The target is a transcriptional regulator from Bacteroidales.

Target sequence: MEQKMIFITYNQAYHDIIIRLLSRYNLRGYTYWETVRGCGSDTGEPHLGTHAWPTLNGALMVVCPSEKMKTIMDALRILDAATPDQGLRAFVWNIEQTI

Starting nanobody, numbered sequentially like the target: DVQLVESGGGLVQAGGSLRVSCAASGRTSSVKTMGWFRQAPGKEREFVAAIRLSDGSTYYADSVKGRFTISRDSAKNTVYLQMNSLKPEDTAVYYCAASLVPSPRVLAHEIFAFYWGQGTQVTVSS

Here is the predicted structure of the unmutated complex.
Amino acid sequence: MEQKMIFITYNQAYHDIIIRLLSRYNLRGYTYWETVRGCGSDTGEPHLGTHAWPTLNGALMVVCPSEKMKTIMDALRILDAATPDQGLRAFVWNIEQTI
Amino acid sequence: DVQLVESGGGLVQAGGSLRVSCAASGRTSSVKTMGWFRQAPGKEREFVAAIRLSDGSTYYADSVKGRFTISRDSAKNTVYLQMNSLKPEDTAVYYCAASLVPSPRVLAHEIFAFYWGQGTQVTVSS
Repeated sequence: MEQKMIFITYNQAYHDIIIRLLSRYNLRGYTYWETVRGCGSDTGEPHLGTHAWPTLNGALMVVCPSEKMKTIMDALRILDAATPDQGLRAFVWNIEQTI
Repeated sequence: DVQLVESGGGLVQAGGSLRVSCAASGRTSSVKTMGWFRQAPGKEREFVAAIRLSDGSTYYADSVKGRFTISRDSAKNTVYLQMNSLKPEDTAVYYCAASLVPSPRVLAHEIFAFYWGQGTQVTVSS
């Protein structure tokens, strides 16, 4: 079964929503960084954790079977569309090898 | 974690009204939205209505707009669905759903309905 890596960066406030989404589809092979800093979109505010830009992000990478990838990405697109200035980004790439 | 219990289902004649309710209990502090889905025999479950608990903003499926009203009792962790002008095609099991998402429109997508009740039967006779 072919697997993909999904890498997600998000406003920390959305962490629990993303975890619940992954859990619903039994995607338990993930690693996350509780606090990262970044700029998520051309139109969004930076999330740097400073007095000027106090918002912080989380980041998560999850191993996803190819047959579940569209479902997860479509859910993330729905979430992003409802909150477009929160800097939600997601990237998918192939996993060439894994242990 | 979060338990949802529906009540108020029953049999009603076409053109009639019925009110169903959903009580939430458990770790409800994370629940931001609640709503209703329904499933008729042999059909896929479909969205009906949703409400944001913090401010009462609502979102409705087109098929029920103007006939159904979703409301909340902030003191009781309870949501209601007032169903007026009922039609035979409204016959279904009505399921309460709840989510951590803050947007009622997002809850309209079943993938974000993280908690479910057992359902209550609504039957509309012609």

All structures and outcomes here are computed, not measured, and real binding may differ.

The variant H109Y+F112L+F114D alters the binder's CDR3 loop, where all subsequent substitutions also lie. H109 packs against target I78, F112 against A75 and I78, and F114 against I17, R20 and L21. The variant probably binds far more loosely than the parent (the best design so far) and has no reliable modelled pose. Burying aspartate near nonpolar residues may be costly, but the three effects cannot be separated.

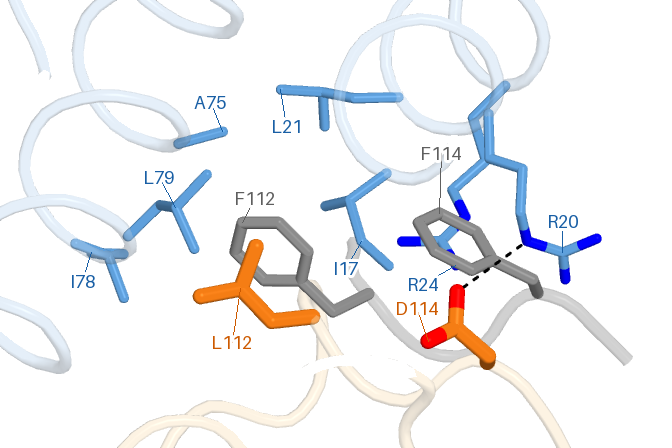
F112L and F114D near target I17, R20, L21, A75 and I78, with old side chains gray, new ones orange and target residues blue. Each close-up shows one of several predicted models, with close polar atoms joined by dashes; the text follows the consensus of the predictions, so the two can differ.

In P102R+I111L+A113V, P102 originally grazes target I17, I111 packs against L21, Y25 and A75, and the backbones of I111 and A113 hydrogen-bond to R24. The predicted grip loosens. Both bonds survive, but L111 loses target L21 and R102 finds no steady partner. Altered packing or the loss of proline's rigidity could be responsible.

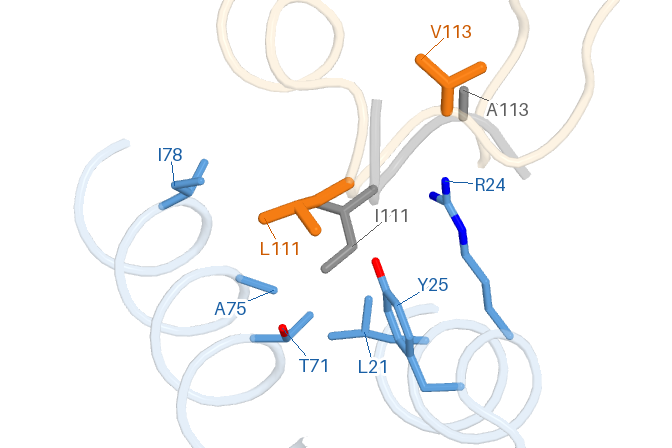
I111L and A113V near target L21, R24, Y25 and A75.

A113G removes the methyl group from a residue whose backbone bonds to target R24. Predicted affinity is about the same, and the parent is retained. Glycine keeps the bond, suggesting that the methyl contributes little.

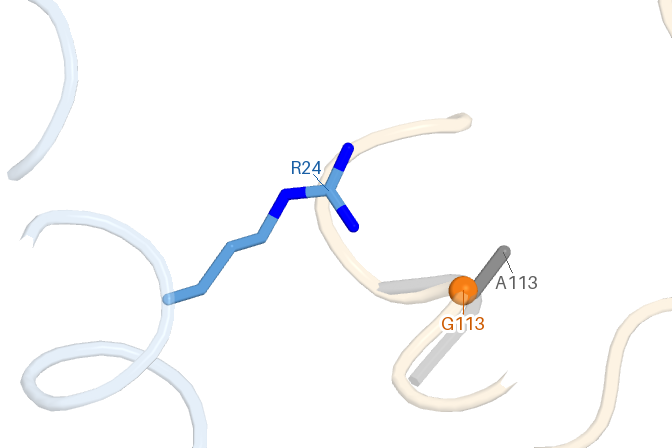
A113G beside target R24.

H109M+A113Q+Y115D replaces residues that touch target I78, R24 and R20, respectively. Predicted affinity falls sharply, and no dependable pose emerges. Aspartate could in principle pair with arginine, but that evidently does not compensate for the combined changes, which remove two rings from the interface.

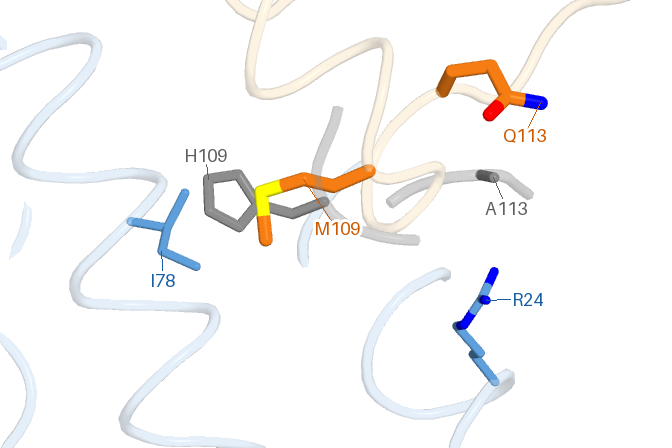
H109M and A113Q with target I78 and R24.

L100F puts an aromatic ring in place of a leucine resting on target D16. The modelled interaction is weakened. F100 touches both D16 and R20 of the target, so the contacts alone do not explain the decline; the ring may simply fit less well.

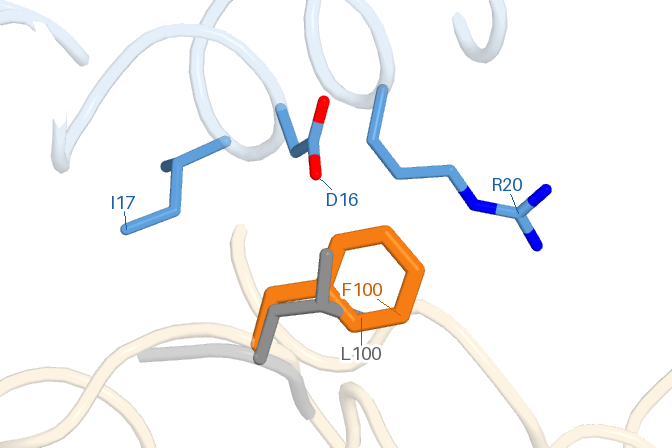
L100F near target D16, I17 and R20.

A113Y+F114M+Y115E changes three consecutive residues, which bond to target R24, cover I17, R20 and L21, and lean on R20, respectively. Binding is probably much looser than the parent's, with no credible pose. Moving aromatic bulk from positions 114 and 115 to 113 may disrupt the loop's fit.

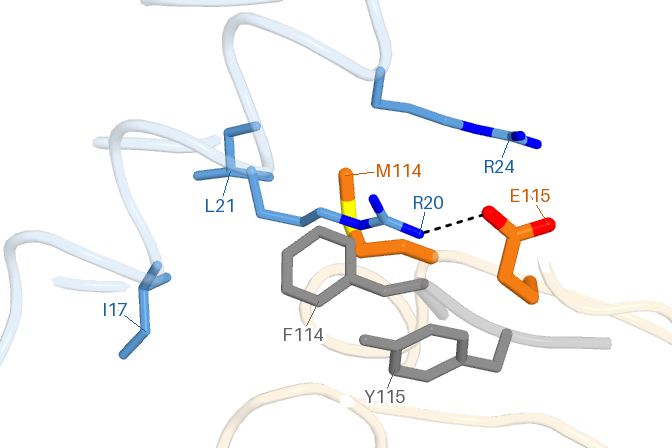
F114M and Y115E near target I17, R20, L21 and R24.

I111V+F112V+Y115L shrinks side chains that together contact target R20, L21, Y25, A75 and I78. The predicted grip loosens greatly, and the model cannot place the binder with confidence. The smaller residues plausibly leave too much of this helical surface uncovered.

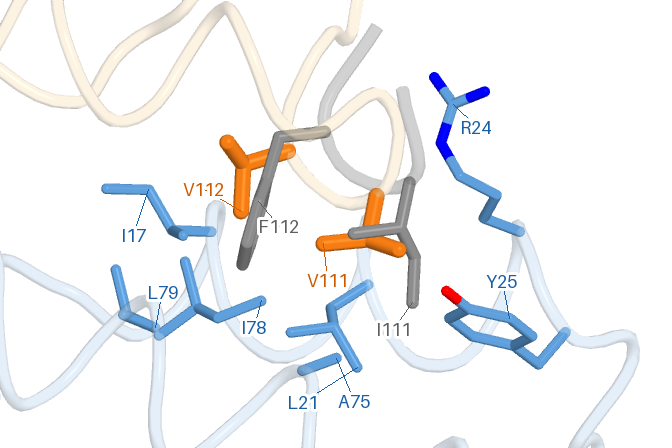
I111V and F112V near target L21, Y25, A75 and I78.

F114H introduces a smaller, polar ring where phenylalanine packs against target I17, R20 and L21. Predicted affinity is higher, and this variant becomes the parent. H114 packs only against R20. Binder L100 gains target I17, while I111 gives up L21 and packs against R24; the backbone bonds from E110 and I111 to R24 disappear. These mixed changes offer no clear explanation, though histidine may let the loop settle more favorably.

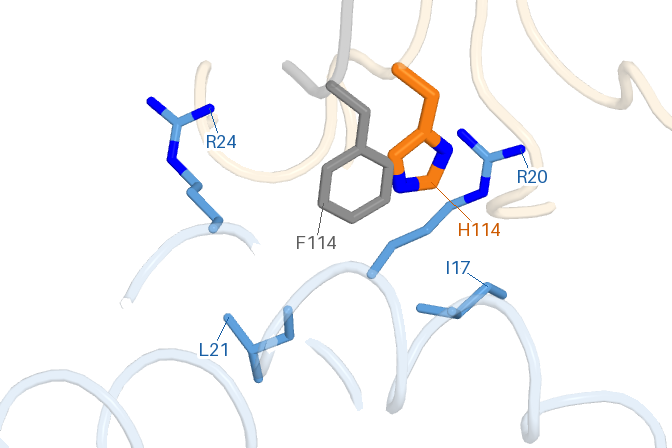
F114H with target I17, R20, L21 and R24.

L100M+F112L+Y115R is made on this parent, in which L100 touches target I17 and R20, F112 touches I17, A75 and I78, and Y115 hydrogen-bonds to R20. Computed affinity drops steeply, leaving no trustworthy pose. Repulsion between R115 and target R20 is one possible cause, and removal of the F112 ring is another.

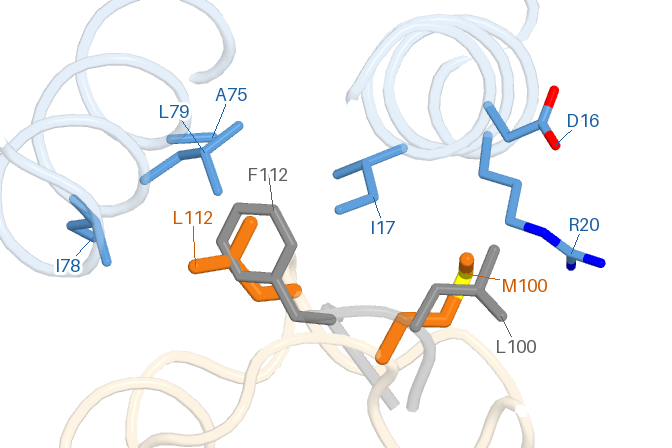
F112L and L100M near target I17, R20, A75 and I78.

In S103I+R105T+I111Y, S103 initially brushes target A82, R105 has no stable contact, and I111 packs against R24 and A75. The predicted interaction is weakened. I103 packs against target A82, T105 remains unengaged, and Y111 reaches Y25, T71, A75 and I78. The backbones of binder E110 and A113 gain bonds to R24, but L100 loses target I17. The bulkier side chains may shift the loop, although the added contacts leave the result hard to explain.

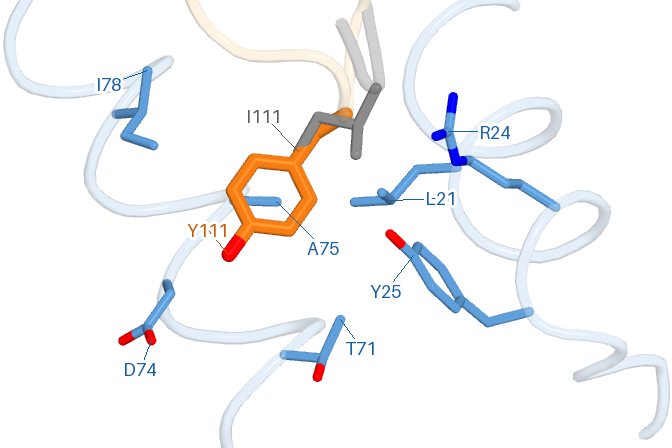
I111Y near target Y25, T71, A75 and I78.

S103L+F112D+Y115F alters the light touch on target A82, the packing on I17, A75 and I78, and the hydrogen bond to R20. The variant probably binds far more weakly, and its pose is unresolved. Aspartate would put a charge against a hydrophobic patch, and phenylalanine lacks tyrosine's hydrogen-bonding hydroxyl; either could contribute.

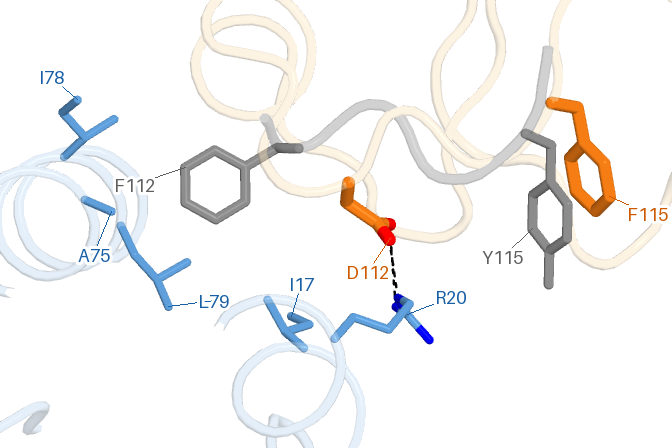
F112D and Y115F near target I17, R20, A75 and I78.

In L100I+P102E+I111Q, L100 starts against target I17 and R20, P102 just reaches Y14, and I111 lies on R24 and A75. The predicted grip tightens, and all three substitutions join F114H in the new parent. I100 adds target D16, Q111 packs against L21, R24 and Y25, and E102 makes no lasting contact. Glutamine may suit this partly polar site by offering methylene groups for packing and an amide tip, but no substitution can be credited individually.

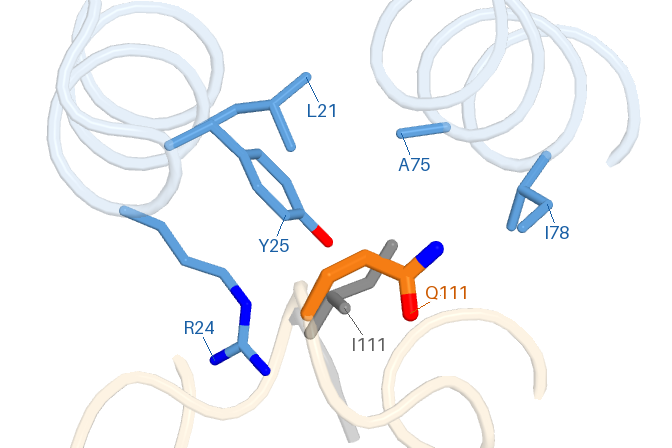
I111Q near target L21, R24 and Y25.

V101I adds one carbon to a side chain that packs against target I17. Predicted affinity is much lower than the parent's. I101 still touches I17, so no lost contact there accounts for the drop; the site may have no room for a larger residue.

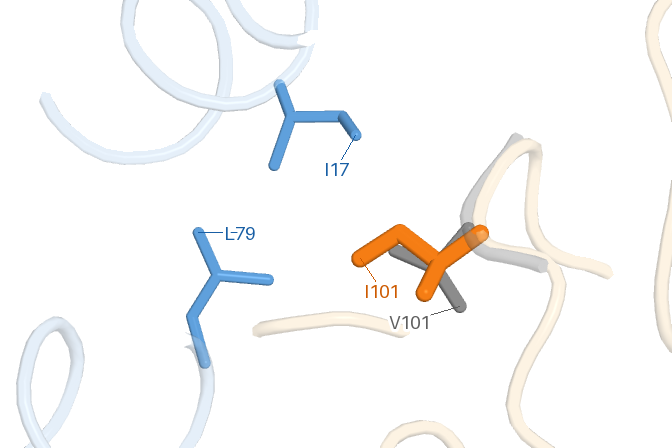
V101I with target I17 and L79.

Y115L replaces the tyrosine that hydrogen-bonds to target R20. Predicted affinity falls. L115 has no steady contact with the target, consistent with a useful role for tyrosine's reach and hydroxyl group.

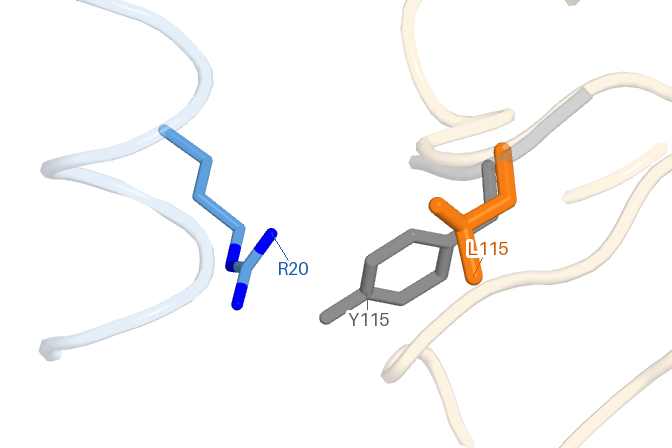
Y115L beside target R20.

V106K+E110P+Y115W affects a valine that skims target I78, L79 and A82, a glutamate that forms a salt bridge with R24 in this parent, and the tyrosine bonded to R20. The modelled interaction is severely undermined, with no convincing pose. Proline cannot form the salt bridge, lysine brings charge near nonpolar residues, and tryptophan lacks the hydroxyl, so any of them may be involved.

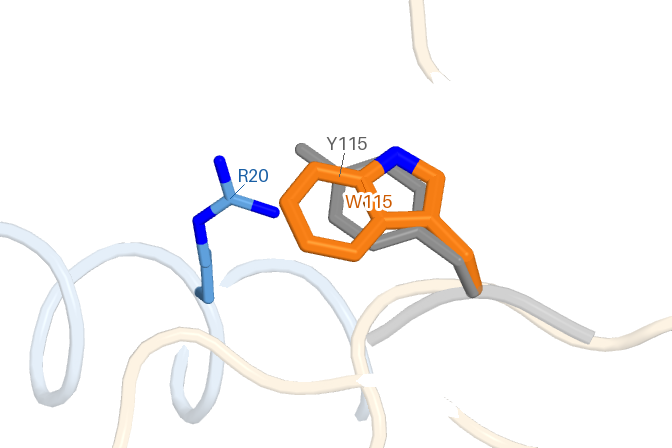
Y115W near target R20, with the variant laid onto the parent's pose.

H109G strips away the side chain that packs against target I78. Binding is probably far looser, and no reliable pose is found. Lost packing and glycine's added flexibility are both plausible causes.

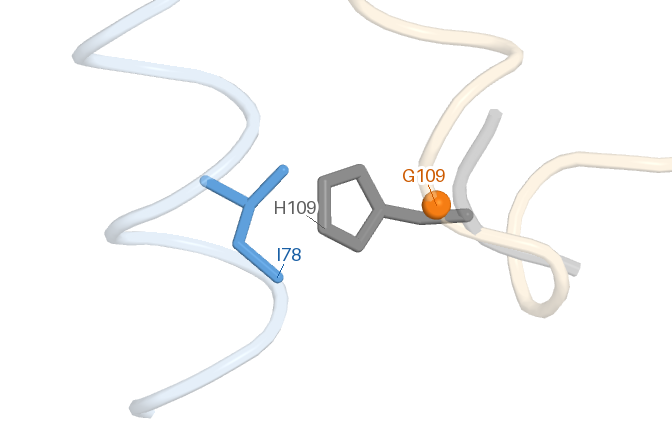
H109G beside target I78.

The best design overall is L100I+P102E+I111Q+F114H. It is predicted to bind far better than the starting nanobody, with moderate confidence in the modelled interface.

Final sequence: DVQLVESGGGLVQAGGSLRVSCAASGRTSSVKTMGWFRQAPGKEREFVAAIRLSDGSTYYADSVKGRFTISRDSAKNTVYLQMNSLKPEDTAVYYCAASIVESPRVLAHEQFAHYWGQGTQVTVSS

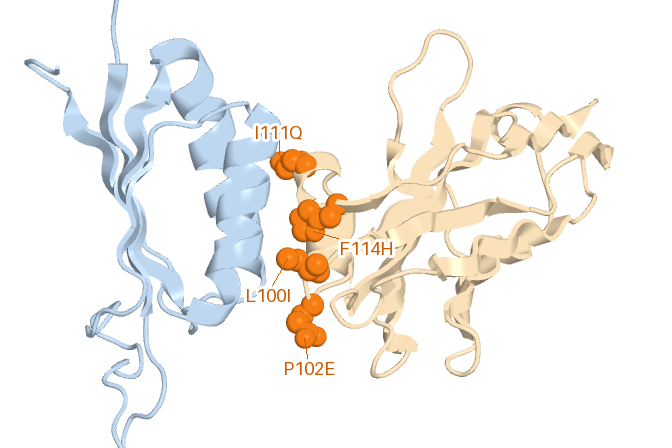
The final complex, with the target pale blue, the binder pale orange and side chains that differ from the start shown as orange spheres.

The predictions favor a CDR3 that covers the hydrophobic residues on the target's helices while giving its arginines polar partners. Binder I100 packs against target D16, I17 and R20, V101 against I17, H109 against I78, and F112 against I17, A75 and I78. Aliphatic side chains appear to suit positions 100 and 101, with valine preferred at 101, and rings appear to suit 109 and 112. Every variant altering F112 fares much worse, although none changes it alone.

On the polar side, the favored design pairs binder E110 with target R24, sets Q111 against L21, R24 and Y25, and meets R20 with H114 and a hydrogen bond from Y115. Position 113 tolerates alanine or glycine. The predictions argue against enlarging residues 100 and 101, removing the H109 side chain or replacing Y115, and against assuming that more contacts mean tighter binding.